# Substitutions at the interface of a minibinder for a HipA N-terminal subdomain 1 protein

## The site and the starting design

The most distinctive residue of this site was a glutamate. It sat in the loop just after a helix rich in phenylalanine, so a negative charge stood beside a greasy, aromatic surface. A binder therefore had to satisfy two kinds of chemistry at once. The target was the HipA N-terminal subdomain 1 domain-containing protein, and the binder was a minibinder of 81 residues. Every structure and every change in binding described here was computed, and none was measured at the bench.

Target sequence: MRKAAVYSNQMLAGHLTENDDNTFTFVYDKEYLVSPGSDAISLTLPLRTEPYQNDTLFPFFFNMLSEGDNKAIQCRRLKIDENDFFGLLLATAGIDTIGAITVTKTT

Starting binder sequence: GLERRLVRIMRKFAEEHGYKNVEITARLFPGGYIKLVMRDENGKPIFKLLWDLNKNQLIEEMADPKNEPDLKELAKLLRKQ

A model of the two together, with the target as the first chain:
């Protein structure tokens, strides 16, 4: 099980978990849900209190990843399996992401 | 096919909105997605969009805040396909 914090404009928006069975859970932070001006991070992840569950990495986070030659270079330099989408997300989405969303690992 | 049409729309959009020297790509991924990316001359993404082939619709759209109005317009054009 690996877990990440998801930030929107430096505010904690929620947590993304890769479960031991390779499924994924996303849960919005309680304070984020009640904060004025908080937007859903994705069209497919509307604001709600209940967890989201998916058999694969949610499309929003998949869309954040690099592709093609850039992905290959990143995976080689970071020594990450190209099929380890969650690992790549943790290694690359903490800085210099498009839009207001960043993803950082939790220990 | 659909990939070429989507890229054509993005290319025309770039020309009309002053995005010069951009690279536009469409890539198929497992699970039935087309990922569309427009990059500036330095290779930095301007727009990232994800098309779901099973739902036949655009399901993700990303841009920095300064480009959000253009992103919304581009997404509208792509959704007409």
């Amino acid at each position: 099980m690996r877990k990440a914090a998801v930030y929107s404009n430096q505010m904690l928006a929620g947590h993304l978990t890769e479960n031991d069975d390779n499924t994924f859970t996303f849960v919005y932070d309680k304070e984020y849900l009640v904060s004025p001006g908080s937007d859903a991070i994705s069209l497919t992840l509307p604001l709600r209190t209940e967890p989201y569950q998916n058999d694969t990495l949610f499309p929003f986070f998949f869309n954040m990843l690099s592709e093609g030659d850039n992905k290959a270079i990143q995976c080689r330099r970071l020594k990450i399996d190209e099929n380890d989408f969650f690992g790549l997300l943790l290694a690359t989405a903490g800085i210099d992401t498009i839009g207001a969303i960043t993803v950082t690992k939790t220990t | 096919g659909l990939e070429r049409r989507l890229v054509r729309i993005m290319r025309k959009f770039a020309e009309e909105h002053g995005y010069k020297n951009v690279e536009i790509t469409a890539r198929l991924f497992p699970g039935g997605y087309i990922k569309l990316v427009m990059r500036d001359e330095n290779g930095k993404p301007i727009f990232k969009l994800l098309w779901d082939l099973n739902k036949n619709q655009l399901i993700e759209e990303m841009a920095d805040p300064k480009n959000e109005p253009d992103l919304k317009e581009l997404a509208k054009l792509l959704r007409k396909q």

The glutamate was Glu67 of the target. In the starting model, Lys35 and Arg39 of the binder both formed salt bridges with it. Binder residues Phe29, Leu50 and Met62 covered the helix around Phe60, Phe62 and Asn63, while Lys48 reached the backbone of Met64 and Leu65. On a neighbouring strand, Glu60 hydrogen-bonded to target residues Ser42 and Thr44. Asp64, in a binder loop, hydrogen-bonded to the backbone of Gly99. Each mutant below was compared with the incumbent, which at the outset was this starting design.

## E61K

Glu61 lay on the fourth strand of the binder, where it rested against Leu43 of the target. The substitution exchanged its negative charge for a positive one. Our model estimated that E61K diminished binding, so the incumbent was retained. Lys61 still rested against Leu43, and the contacts therefore did not explain the loss.

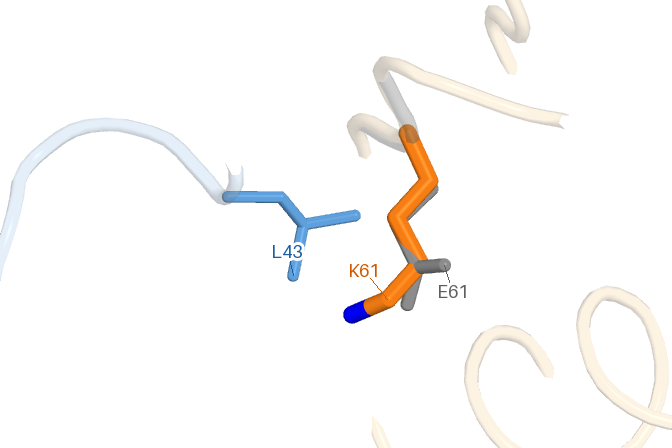
Close-up of E61K, with the old side chain in gray, the new one in orange and the target's Leu43 in blue. The close-ups each come from a single predicted structure, whose polar contacts are dashed; the discussion ignores those that don't recur across predictions.

## F47L

Phe47, on the third strand, made only light contact with Ile98 in a target loop. Leucine kept the side chain non-polar but removed the aromatic ring. Here is what F47L was predicted to do to this binder: it lowered affinity. The incumbent stayed unchanged. Leu47 touched Ile98 as lightly as before, but the neighbouring Leu50 of the binder lost its contact with Phe62 of the target. The smaller side chain may have supported its surroundings less well.

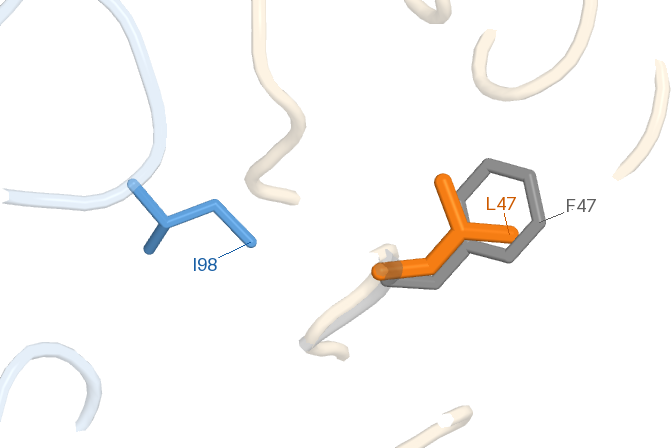
Close-up of F47L with the target's Ile98.

## R5E, L50Y and M62Q

This mutant carried three substitutions. Arg5, on the first helix, had no steady contact with the target. Leu50 was packed among Pro59, Phe62 and Asn63, and Met62 covered Phe60, Asn63, Met64 and Ile98. R5E, L50Y and M62Q together, when compared with the incumbent, produced much looser predicted binding, and none was kept. The model no longer placed the binder with confidence, so no new contacts could be read. Glutamine is more polar than methionine and may have suited the greasy surface poorly, but the trial could not separate the three effects.

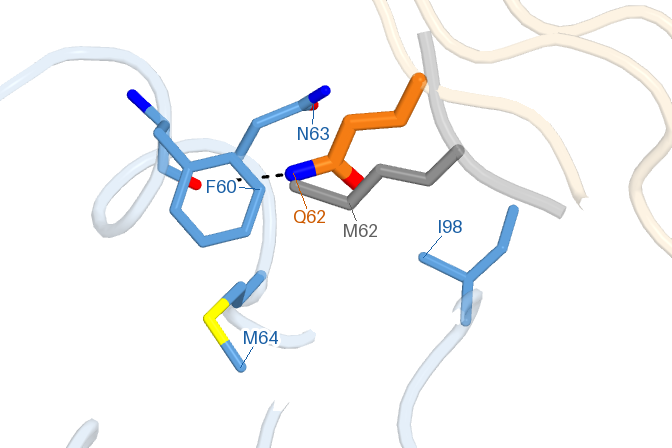
Close-up of M62Q with the target's Phe60, Asn63, Met64 and Ile98.

## R39S

Arg39, on the second strand, held Glu67 of the target through a salt bridge. Serine is short and uncharged. Predicted binding of this binder to the target, given R39S, dropped, and arginine remained in the incumbent. Ser39 had no steady contact with the target. The likely reason was the loss of a positive charge opposite Glu67.

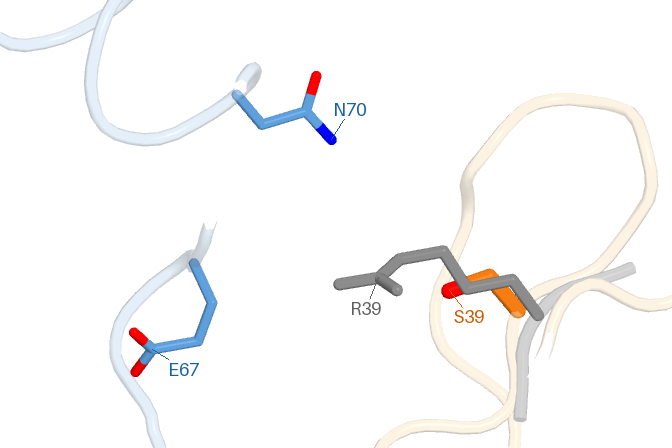
Close-up of R39S with the target's Glu67 and Asn70.

## L49G, L50W and E73I

Leu49 lightly touched Asn63 of the target, while its neighbour Leu50 packed against Pro59, Phe62 and Asn63. Glu73, on the second helix, had no steady target contact. The mutant replaced them with glycine, tryptophan and isoleucine. L49G, L50W and E73I together rendered the binder far less potent, by prediction, at binding the target, and the incumbent was not altered. The modelled complex had no dependable arrangement. Glycine removed a whole side chain and tryptophan added considerable bulk next to it, so either might have disturbed the strand, but the substitutions were not tested apart.

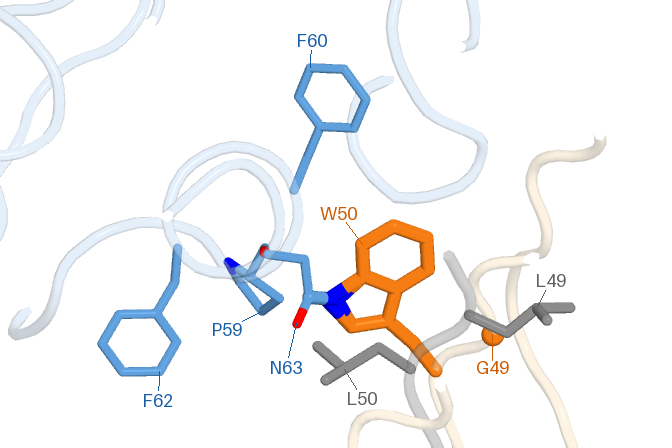
Close-up of L50W and L49G with the target's Pro59, Phe60, Phe62 and Asn63.

## K44E

Lys44 sat in a binder loop and made no steady contact with the target. The substitution reversed its charge. With K44E, the predicted hold of the binder on the target loosened, and the lysine stayed. The position of Glu44 against the target could not be modelled reliably. Since the site contained the acidic residues Glu67 and Asp96, an added negative charge was probably unwelcome.

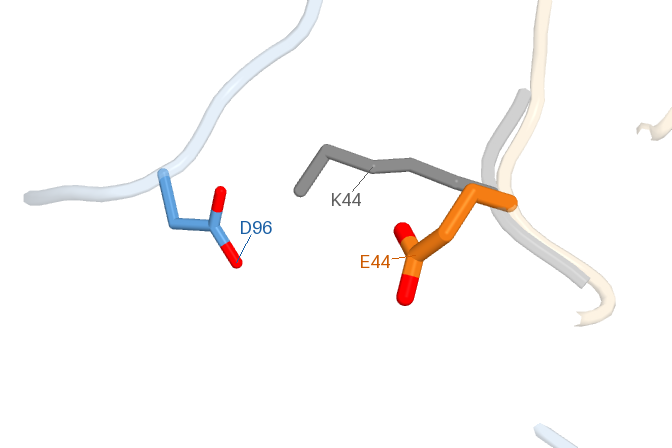
Close-up of K44E with the target's Asp96.

## E61P

This mutant returned to Glu61, the strand residue resting against Leu43 of the target, and replaced it with proline. Our model estimated that E61P strongly diminished binding, and the incumbent kept its glutamate. No trustworthy placement of the mutant was obtained, so the fate of the Leu43 contact was unknown. Proline is rigid and generally fits poorly within a strand, which may have been the cause.

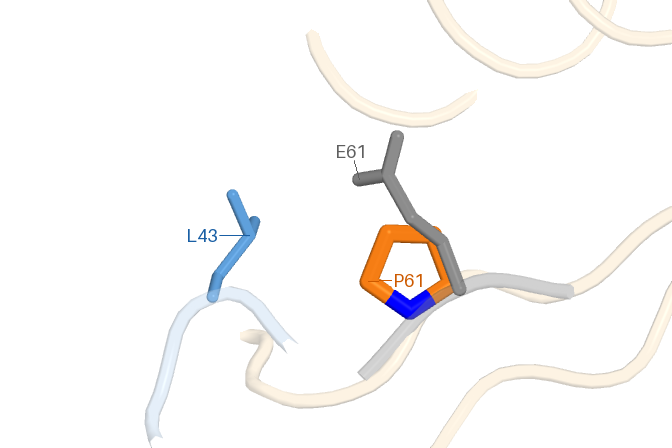
Close-up of E61P with the target's Leu43.

## L49A

Leu49, which lightly touched Asn63 of the target, was here shortened to alanine with no accompanying change. Here is what L49A was predicted to do to this binder: it lowered affinity. Leucine was therefore retained. Ala49 still brushed Asn63, but Asp64, elsewhere in the binder, lost its hydrogen bond to the backbone of Gly99. The reduced bulk may have let the binder shift slightly, although the contacts alone did not prove it.

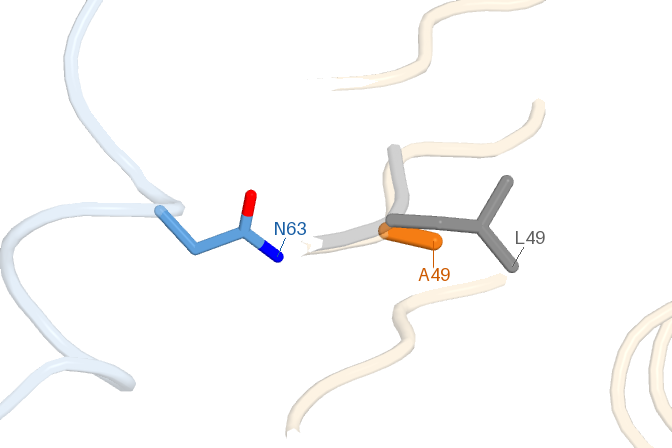
Close-up of L49A with the target's Asn63.

## K35R, K48R and M62Q

Lys35 formed a salt bridge with Glu67 of the target and hydrogen bonds to the backbone of Asn63 and Leu65. Lys48 hydrogen-bonded to the backbone of Met64 and Leu65 and lay against Ile98. Met62 covered Phe60, Asn63, Met64 and Ile98. Two lysines became arginines, and the methionine became glutamine. K35R, K48R and M62Q together, when compared with the incumbent, produced much looser predicted binding, and all three were dropped. The model again failed to settle on a binding arrangement. Positive charge was preserved at both lysine positions, so charge alone could not account for the result. The larger arginines or the more polar glutamine may have been at fault.

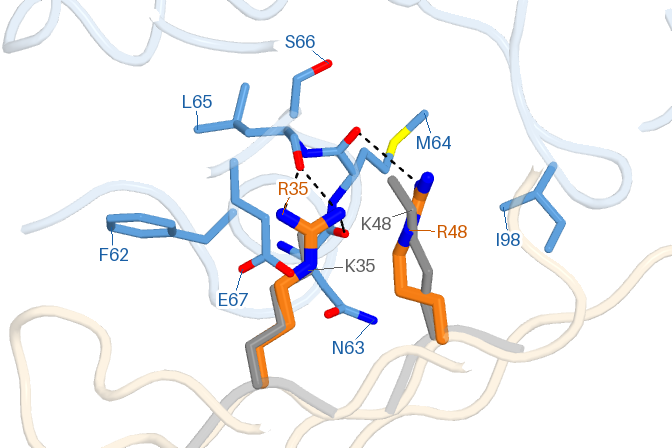
Close-up of K35R and K48R with the target's Phe62, Asn63, Met64, Leu65, Ser66, Glu67 and Ile98.

## K35H, P45A and M62I

In this mutant, Lys35, with its salt bridge to Glu67 and its backbone hydrogen bonds to Asn63 and Leu65, became histidine. Pro45, a loop residue that just touched Ile98, became alanine. Met62, lying over Phe60, Asn63, Met64 and Ile98, became isoleucine. Predicted binding of this binder to the target, given K35H, P45A and M62I, rose. The mutant became the new incumbent, and all three substitutions were carried forward.

His35 hydrogen-bonded to the backbone of Asn63 and to the side chains of Asn63 and Glu67. Ala45 kept its light touch on Ile98, and Ile62 packed against Phe60, Ile98 and Gly99. Elsewhere in the binder, Arg27 gained contact with Glu67, and Pro30 and Tyr33 gained contact with Phe62, while Leu50 lost Phe62. Histidine's smaller, polar ring may have suited Asn63, and isoleucine kept position 62 non-polar, but the gain belonged to the three together.

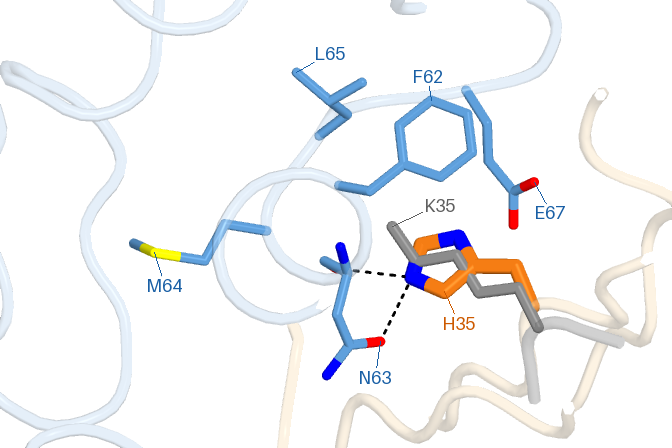
Close-up of K35H with the target's Phe62, Asn63, Met64, Leu65 and Glu67.

## V37L

Val37, on the second strand, grazed Glu67 of the target. Leucine made this side chain slightly larger without changing its non-polar character. V37L rendered the binder, by prediction, far less potent at binding the target, and valine was kept. No reliable pose emerged. The extra bulk may have been poorly accommodated, but the earlier contact was too slight to explain so large a loss.

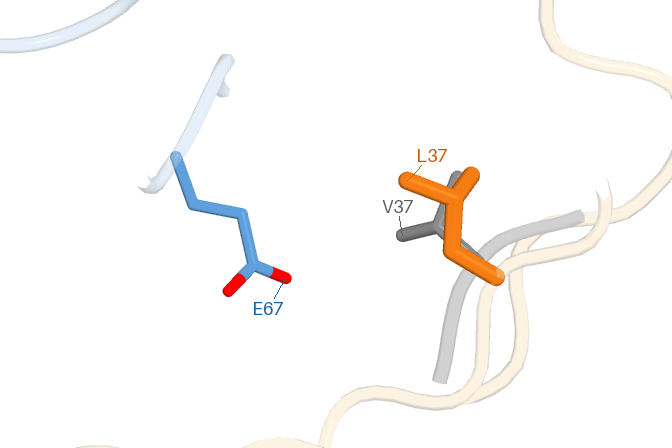
Close-up of V37L with the target's Glu67.

## I59L

Ile59, on the fourth strand, packed against Pro59 of the target. Leucine has the same atoms in a differently branched side chain. With I59L, the predicted hold of the binder on the target tightened. The mutant became the incumbent, now carrying I59L alongside K35H, P45A and M62I. Leu59 kept its contact with Pro59 and also packed against Thr44. The different shape probably covered this patch more fully.

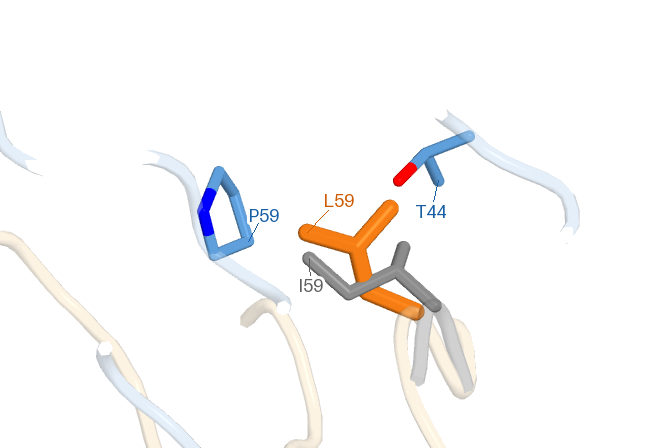
Close-up of I59L with the target's Thr44 and Pro59.

## H35R, L49G and A63P

His35 now hydrogen-bonded to both the backbone and the side chain of Asn63. Leu49 hydrogen-bonded to Asn63 through its own backbone, and Ala63, in a loop, skimmed Ile98 and Gly99. The mutant placed arginine, glycine and proline at these positions. Our model estimated that H35R, L49G and A63P together strongly diminished binding, so the incumbent stood. The interface could not be modelled with any certainty. Arginine was larger than histidine, glycine removed a side chain and proline added rigidity. Any of these might have contributed.

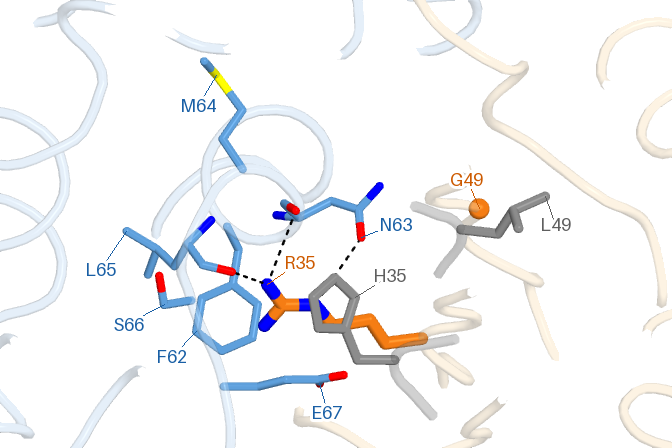
Close-up of H35R and L49G with the target's Phe62, Asn63, Met64, Leu65, Ser66 and Glu67.

## H35L, F47Q and A63W

His35 again began with its hydrogen bonds to Asn63, Phe47 with its light touch on Ile98, and Ala63 with slight contacts to Ile98 and Gly99. They became leucine, glutamine and tryptophan. Here is what H35L, F47Q and A63W together were predicted to do to this binder: they lowered affinity greatly. The incumbent was kept. The model offered no firm placement. Leucine cannot form side-chain hydrogen bonds, so the link to Asn63 was probably forfeited, though the other two substitutions may have done equal harm.

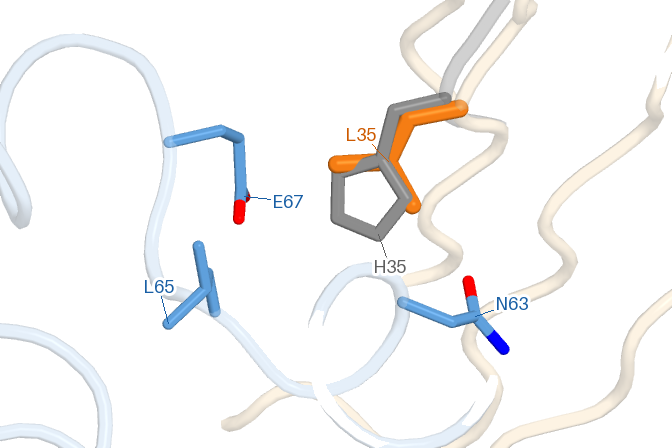
Close-up of H35L, the variant laid onto the earlier design's pose, with the target's Asn63, Leu65 and Glu67.

## R39M, D64E and P65E

In the incumbent, Arg39 formed salt bridges with both Glu67 and Asp96 of the target. Asp64 hydrogen-bonded to the backbone of Gly99, and Pro65 lightly met Gly99 and Ala100. R39M, D64E and P65E together, when compared with the incumbent, produced much looser predicted binding, and none was adopted. The contacts of the mutant could not be resolved. Methionine carries no charge to pair with Glu67 or Asp96, which was a plausible contribution, but the trial did not isolate it.

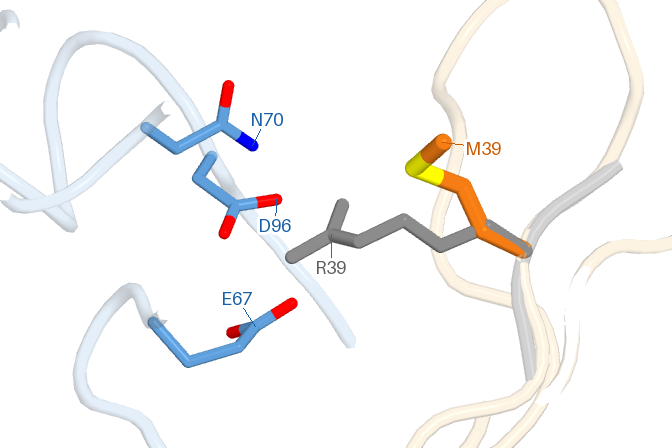
Close-up of R39M, the variant laid onto the earlier design's pose, with the target's Glu67, Asn70 and Asp96.

## E60D

Glu60, on the fourth strand, hydrogen-bonded to Ser42 and Thr44 and to the backbone of Phe60, and it packed against Pro59, Phe60 and Asn63. Aspartate kept the negative charge on a shorter side chain. Predicted binding of this binder to the target, given E60D, dropped sharply, and glutamate was retained. Asp60 held Ser42 and gained a hydrogen bond to Asn63, but it lost Thr44, the Phe60 backbone and the packing on Pro59. Arg39 also lost its salt bridge with Asp96. The shorter reach was the likely cause, since the charge was unchanged.

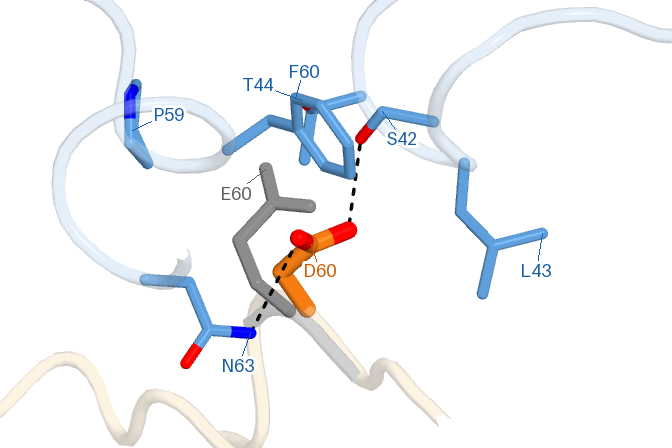
Close-up of E60D with the target's Ser42, Leu43, Thr44, Pro59, Phe60 and Asn63.

## The best design

The best design overall carried K35H, P45A, I59L and M62I. It was predicted to bind far better than the starting design, with a confidently modelled interface.

Final binder sequence: GLERRLVRIMRKFAEEHGYKNVEITARLFPGGYIHLVMRDENGKAIFKLLWDLNKNQLLEEIADPKNEPDLKELAKLLRKQ

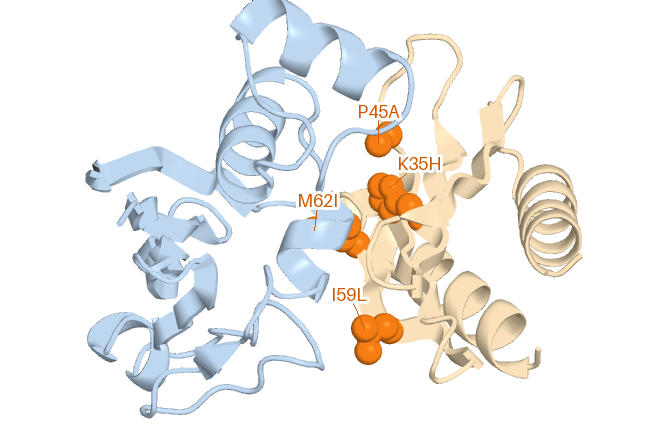
The whole final complex, with the target in pale blue, the binder in pale orange and the side chains that differ from the start shown as orange spheres.

## What this target wants from a binder

The predictions favored a binder that met the acidic loop with positive charge and the helix with compact, non-polar side chains. Arginine at position 39 served Glu67 and Asp96, and its replacement by serine alone was unfavorable. Lysine at position 44 was also preferred to glutamate. Lys48 bridged to Asp96 and held the loop backbone in the final model, but its replacement was tried only in company.

Position 60 needed the full length of glutamate to reach Ser42, Thr44 and the Phe60 backbone, as aspartate was predicted to be much weaker. Position 59 favored leucine over isoleucine against Thr44 and Pro59. Position 62 appeared to want a non-polar side chain: isoleucine belonged to a successful group, and glutamine only to unsuccessful ones. Histidine at position 35 came from that same successful group and suited Asn63, while arginine and leucine there appeared only in groups that failed.

The supporting positions were less tolerant than their light contacts suggested. The predictions favored keeping Val37, Phe47, Leu49 and Glu61, even where the contacts did not show why. They advised against trimming Leu49 or placing proline at position 61. Larger aromatic residues at position 50 were also best avoided, with the caution that they were never tested alone.